Scientist: The target is the bacillithiol system protein YtxJ from Bacillaceae: MDAVVIQTREEFEQLSNQYQNFILFKHSLTCPISAEAKREFDLFCKETDTPVFILYVQKARDLSNEIAFLYSVKHESPQILIFKNNQVIWSDSHSNIKHDLITRQVEQTLK

The starting nanobody, numbered sequentially like the target, is: QVQLQESGGGLVQPGGSLRLSCAASGTGVSLDYMGWYRQAPGKERELVASIQSGSGPYYAESVEGRFTISRDNVKNTLYLQMNSLKPEDTAMYYCRDAKSGSWGQGTQVTVSS

Predicted starting complex, target first:
Amino acid sequence: MDAVVIQTREEFEQLSNQYQNFILFKHSLTCPISAEAKREFDLFCKETDTPVFILYVQKARDLSNEIAFLYSVKHESPQILIFKNNQVIWSDSHSNIKHDLITRQVEQTLK
Amino acid sequence: QVQLQESGGGLVQPGGSLRLSCAASGTGVSLDYMGWYRQAPGKERELVASIQSGSGPYYAESVEGRFTISRDNVKNTLYLQMNSLKPEDTAMYYCRDAKSGSWGQGTQVTVSS
Repeated sequence: MDAVVIQTREEFEQLSNQYQNFILFKHSLTCPISAEAKREFDLFCKETDTPVFILYVQKARDLSNEIAFLYSVKHESPQILIFKNNQVIWSDSHSNIKHDLITRQVEQTLK
Repeated sequence: QVQLQESGGGLVQPGGSLRLSCAASGTGVSLDYMGWYRQAPGKERELVASIQSGSGPYYAESVEGRFTISRDNVKNTLYLQMNSLKPEDTAMYYCRDAKSGSWGQGTQVTVSS
């Protein structure tokens, strides 16, 4: 499944109203650690049927920080977040973002 | 239950300053994820500044360098110091506790010559 890019609060509100379970990846365009995490996220996306979304922290600064505030999760980039029923139930960041870990967490939390 | 009470709004000239307060009370009060939203006439509420535990404070680009969020954990009070106010800052300002989802009733800030 290809990740859908979001940038605005309106786009996030639409997806959070449409999906009870989804995954958001926060990506930094200028960080080598985030580039590696993006490759791992892309591998996971090929195998998942869970809705997947991506924001670019340089382009969606306000949205990225409001999500951290609303869900009481420390902002990181790169960062991956699993949403279930309007809560962040798992997150991880930096070099910990690996496709096999994401797959396992989705199975444990969403399935 | 967390209850929030804002104060400190008013009418001020462009370039002026105001300090908003938000007193938090009730069971389980924590100032770890507290923020200020504003809503101008005809617009949606927007997050202006927040305290987010484990990070430095966040500010919207439109207010960065002019507004300062702070807290007093002894008094359970959140503050917003607003300097160099512009007509565009005219709005109802709301305090929010993200963990409980609670809102205050709002305090009006009007910047007008």

Colleague: All structures here, and all verdicts on whether a swap helps, harms or preserves binding, are computed rather than measured.

Scientist: What happens with binder Ser50 to Glu and Gly54 to Glu, both in CDR2?

Colleague: Predicted binding is much weaker. Ser50 originally rests against target Phe69, and Gly54 grazes target Lys74, but this candidate cannot be placed reliably. A charge beside the aromatic ring may be costly, though neither swap is tested alone.

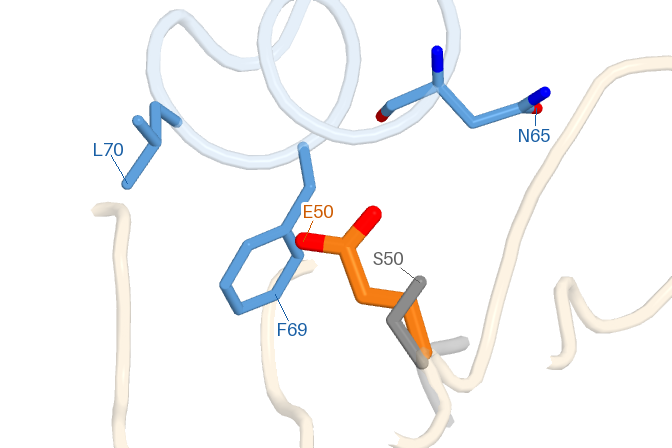
Ser50 to Glu overlaid on the earlier pose, with the old side chain gray, the new orange, and target Asn65, Phe69 and Leu70 blue. The close-ups each come from a single predicted structure, whose polar contacts are dashed; a bond that most other predictions lack is treated as absent in the text.

Scientist: Back on the starting design, what about Ser53 to Gly with Ser55 to Asp?

Colleague: Predicted binding is stronger, making this the best design so far. Position 53 has no lasting contact either way. Ser55 only brushes target Lys74 and His75, whereas Asp55 settles against Lys74, plausibly helped by their opposite charges. Binder Gln52 also gains a hydrogen bond to the backbone of target Phe69. Either CDR2 swap could be responsible.

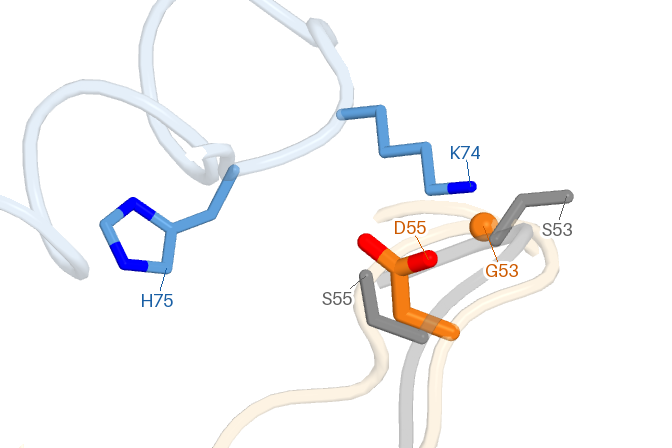
Ser55 to Asp and Ser53 to Gly, with target Lys74 and His75.

Scientist: And adding Gly53 to Ala and Tyr59 to Pro?

Colleague: The pair is predicted to be beneficial, so the best design so far now carries Ala53, Asp55 and Pro59. Neither old residue holds a contact in the preceding design. Ala53 skims target Lys74, and Pro59 makes a backbone hydrogen bond to target Arg61. Binder Glu61 also engages target Arg61 and Asp62, while binder Gln52 lets go of target Phe69. Both swaps restrict the backbone, which may steady this stretch.

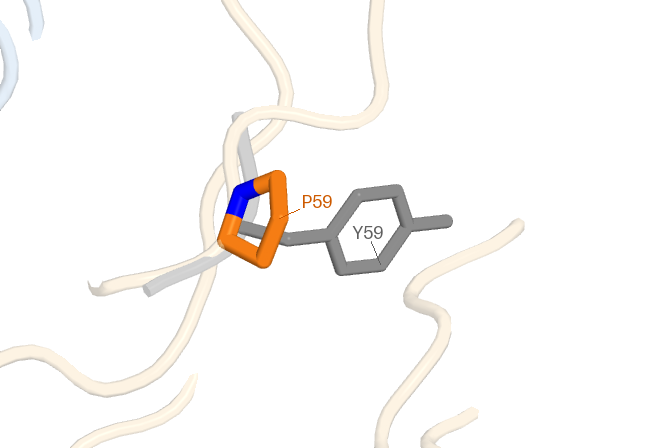
The binder's Tyr59 to Pro swap, with no target residue near enough to draw.

Scientist: How do Tyr33 to Val, in CDR1, and Ser50 to Ile fare?

Colleague: They are predicted to be strongly deleterious. Tyr33 meets target Phe69 and Ser72, but the shorter valine reaches only Phe69. Ile50 keeps Phe69 and adds target Asn65, yet binder Leu47 loses Phe69 and Gln52 loses its hydrogen bond to the Asn65 backbone. The new packing seems to come at its neighbors' expense.

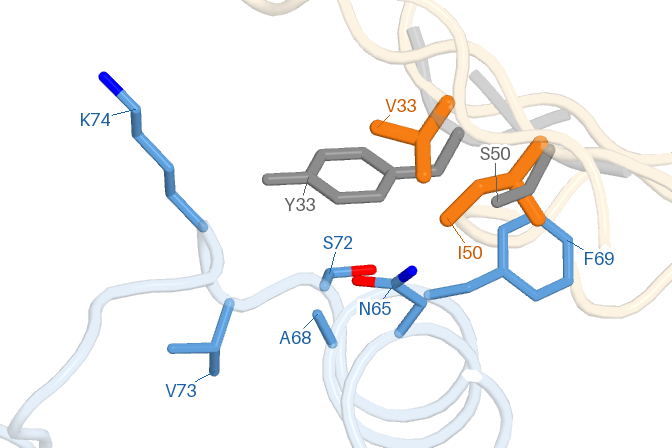
Tyr33 to Val and Ser50 to Ile, with target residues including Asn65, Phe69 and Ser72.

Scientist: What about Tyr33 to Gln with Ser50 to Met?

Colleague: Predicted binding is weaker. Gln33 retains both of tyrosine's partners and adds hydrogen bonds to target Ser72 and the Phe69 backbone, while Met50 extends to target Asn65. However, binder Arg96 leaves Phe69, and Gln52 moves its bond from the backbone of target Asn65 to that of Ala68. Extra hydrogen bonds may not repay the lost packing.

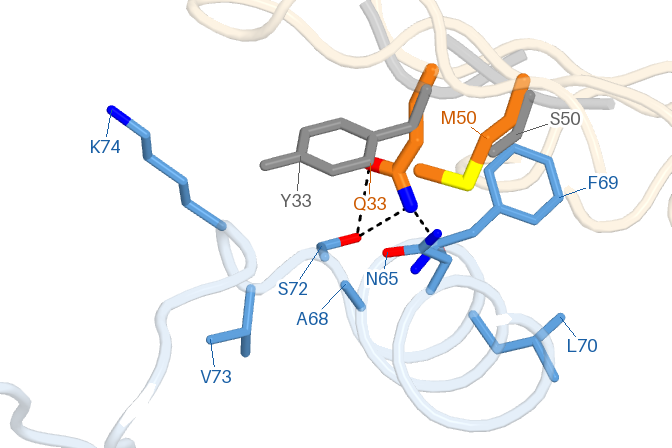
Tyr33 to Gln and Ser50 to Met, with target residues including Asn65, Ala68, Phe69 and Ser72.

Scientist: What does Tyr58 to Asp do on its own in CDR2?

Colleague: It makes predicted binding much weaker. Tyr58 lies against target Asn65. Aspartate keeps that contact, adds a hydrogen bond there and forms a salt bridge with target Arg61, but binder Tyr33 and Arg96 both lose target Phe69. This suggests that enclosing Phe69 matters more than the added polar bonds.

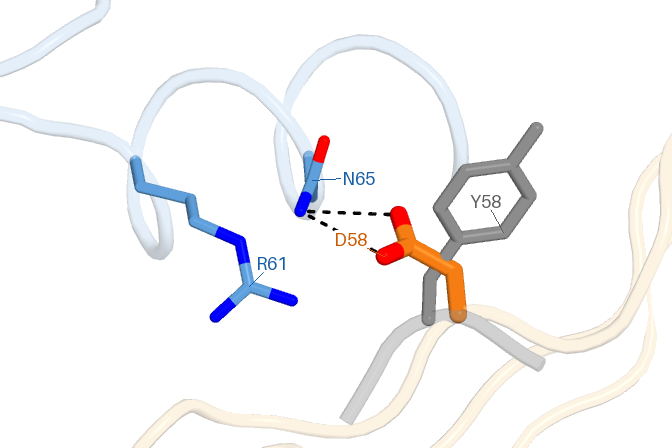
Tyr58 to Asp, with target Arg61 and Asn65.

Scientist: And Ala98 to Ser, in CDR3?

Colleague: That is predicted to be neutral, so alanine stays. Ala98 touches target Phe69; serine also reaches target Leu70 and hydrogen-bonds to Ser72 and the Phe69 backbone. A hydroxyl gives up bonds to water on entering an interface, which may cancel the gain.

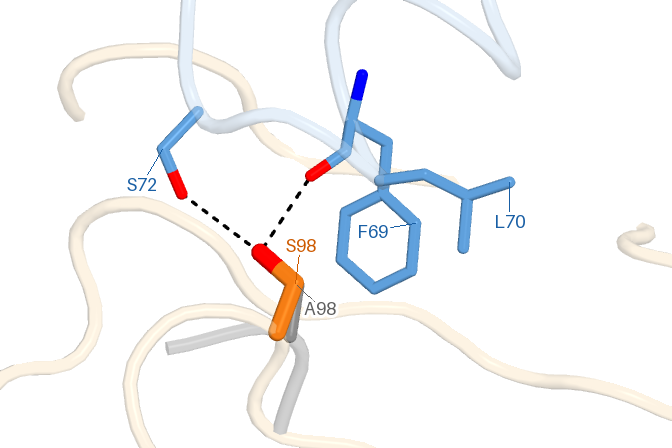
Ala98 to Ser, with target Phe69, Leu70 and Ser72.

Scientist: What comes of Gln52 to Glu together with Lys99 to Trp?

Colleague: Predicted binding is far weaker. In the best design so far, Gln52 bonds to the backbone of target Asn65, and CDR3's Lys99 leans on target Ser72. This candidate has no trustworthy bound arrangement. Glutamate lacks glutamine's hydrogen-bond donor and tryptophan adds bulk, so either could be at fault.

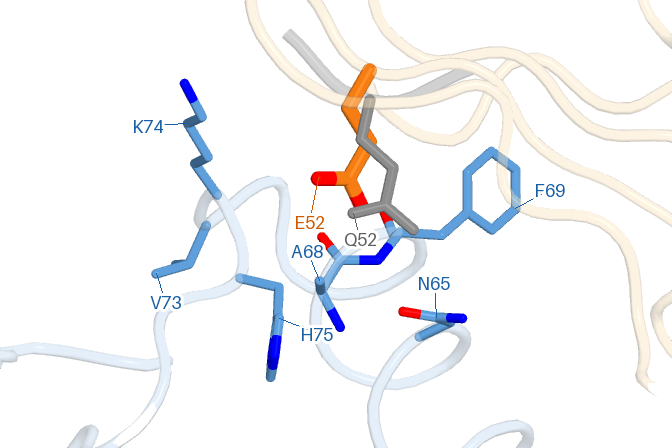
Gln52 to Glu overlaid on the earlier pose, with target residues including Asn65, Ala68 and Phe69.

Scientist: How about Ser50 to Pro and Ile51 to Thr?

Colleague: Together they are predicted to be highly deleterious. Pro50 still meets target Phe69, but Thr51 gives up isoleucine's faint contact with it. Binder Tyr33 also loses Phe69, and Gln52 loses its bond to target Asn65. Proline removes a backbone hydrogen-bond donor and threonine is more polar than isoleucine, so the base of CDR2 may be disturbed.

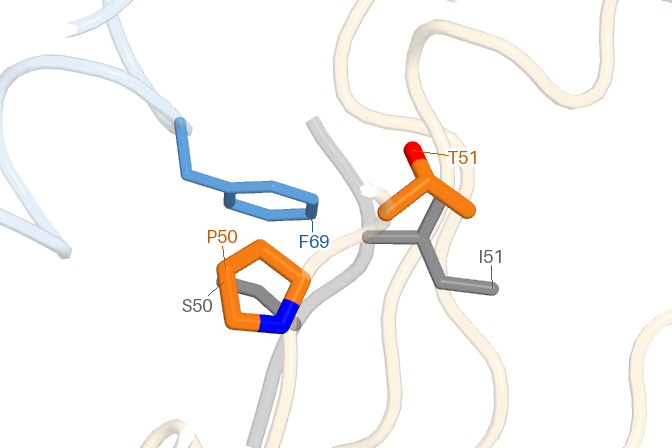
Ser50 to Pro and Ile51 to Thr, with target Phe69.

Scientist: What is the effect of Ala98 to Phe?

Colleague: Predicted binding is much weaker. Alanine sits against target Phe69, whereas with phenylalanine no dependable placement emerges. Since serine is tolerated here, the likely reading is that there is room only for a small side chain.

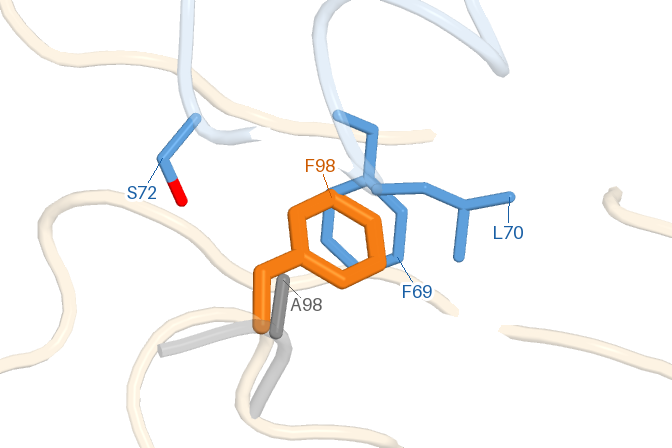
Ala98 to Phe overlaid on the earlier pose, with target Phe69, Leu70 and Ser72.

Scientist: And Gly35 to Glu, in CDR1, with Tyr58 to Leu?

Colleague: This candidate is predicted to bind far more weakly. Gly35 lightly touches target Phe69 and Tyr58 covers target Asn65, but neither replacement keeps a stable contact, and the binder sits differently on the target. The two effects cannot be separated.

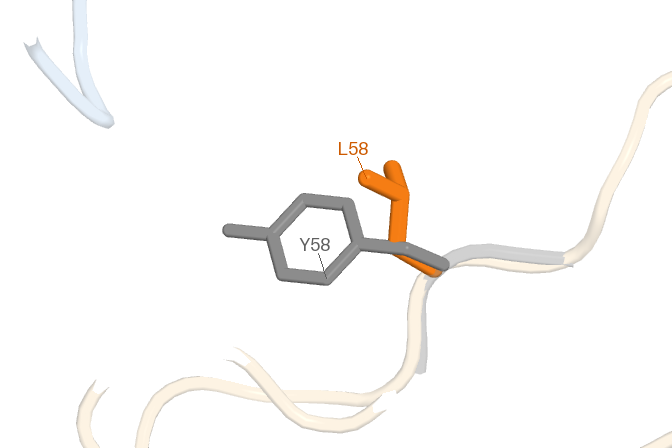
Tyr58 to Leu, with the old binder overlaid on the new pose and no target residue near enough to draw.

Scientist: What about Gly35 to Ser alone?

Colleague: It is predicted to be strongly deleterious. Glycine's contact with target Phe69 is marginal, yet with serine the binder cannot be positioned with confidence. Both candidates that add a side chain here fare badly, suggesting that the space, or glycine's backbone freedom, is needed.

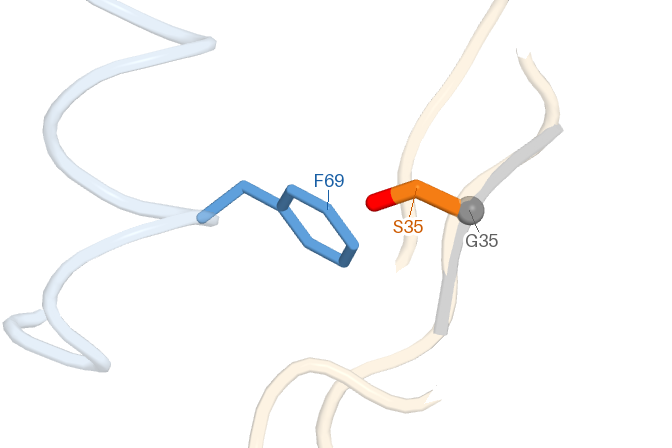
Gly35 to Ser overlaid on the earlier pose, with target Phe69.

Scientist: How does Pro59 to Leu turn out?

Colleague: Predicted binding is weaker. The backbone hydrogen bond to target Arg61 survives, but binder Glu61 no longer rests against that arginine, and Tyr33 loses target Phe69. Proline's value may lie in holding the chain in shape for other contacts.

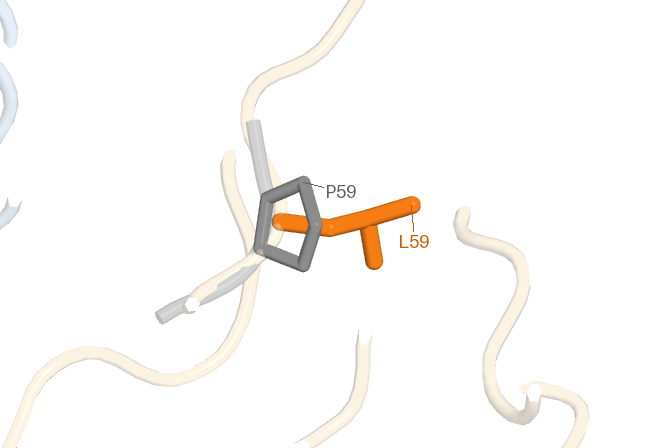
The binder's Pro59 to Leu swap, with no target residue within drawing range.

Scientist: What follows from Ser50 to Tyr and Ile51 to Val?

Colleague: The pair is predicted to be deleterious. Tyr50 adds target Asn65 to serine's contact with Phe69, while Val51 loses isoleucine's slight touch on that ring. Binder Gln52 gives up its bond to the Asn65 backbone, perhaps displaced by the tyrosine, though neither swap is isolated.

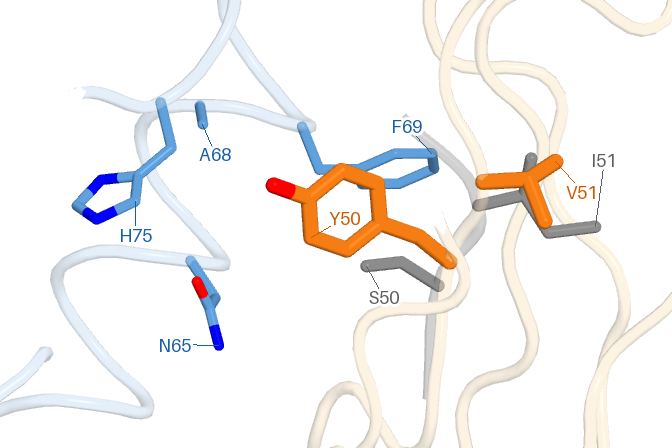
Ser50 to Tyr and Ile51 to Val, with target Asn65, Ala68, Phe69 and His75.

Scientist: And Tyr33 to Phe with Ser50 to Ala?

Colleague: Predicted binding is weaker. Each swap removes just a hydroxyl. Ala50 keeps target Phe69, but Phe33 loses it and retains only Ser72, and binder Gln52 again loses its bond to target Asn65. Bulk therefore cannot explain every setback involving position 50; one or both hydroxyls may help organize this surface.

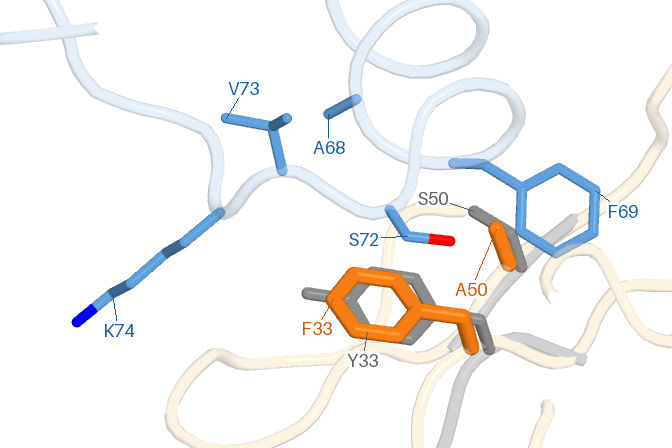
Tyr33 to Phe and Ser50 to Ala, with target residues including Ala68, Phe69 and Ser72.

Scientist: What does Gln52 to His do?

Colleague: It is predicted to be beneficial, and is kept. Glutamine's hydrogen bond to the backbone of target Asn65 gives way to histidine lying against target Ala68 and Phe69. A flat ring plausibly suits this nonpolar patch of helix better than a flexible amide.

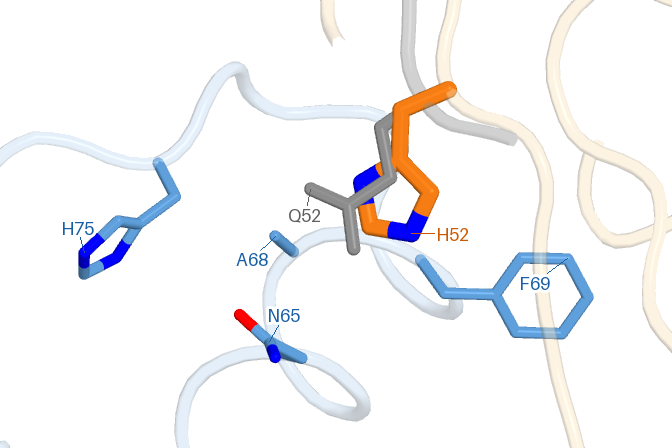
Gln52 to His, with target Asn65, Ala68, Phe69 and His75.

Scientist: Which design is best overall?

Colleague: The one carrying Gln52 to His, Ser53 to Ala, Ser55 to Asp and Tyr59 to Pro. Its predicted binding is much stronger than the starting design's, and its interface is modelled with confidence.

Its sequence is: QVQLQESGGGLVQPGGSLRLSCAASGTGVSLDYMGWYRQAPGKERELVASIHAGDGPYPAESVEGRFTISRDNVKNTLYLQMNSLKPEDTAMYYCRDAKSGSWGQGTQVTVSS

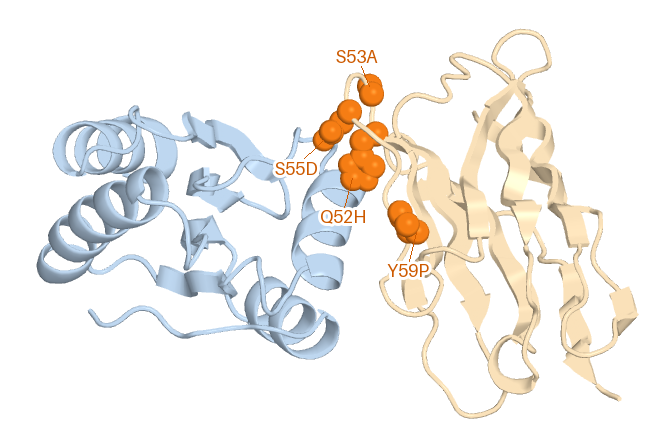
The whole final complex, with the target pale blue, the binder pale orange and the side chains that differ from the start as orange spheres.

Scientist: So what does this target want from a binder?

Colleague: The predictions favor a close-fitting enclosure of target Phe69, formed by binder Tyr33, Tyr37, Leu47, Ser50, His52, Arg96 and Ala98. They prefer histidine at 52, glycine at 35 and a small residue at 98. Tyr33 and Ser50 look worth keeping, although they are only ever changed in paired swaps.

Around that center, the favored design sets Tyr58 against target Asn65 and a rigid Pro59 by target Arg61. The framework contributes too: binder Tyr37 hydrogen-bonds to target Glu66, and binder Glu44 and Glu64 form salt bridges with target Arg9 and Arg61 respectively, though no swap tests these.

The predictions argue against adding a side chain at 35, bulk at 98, or polar bonds gained at the cost of packing around target Phe69.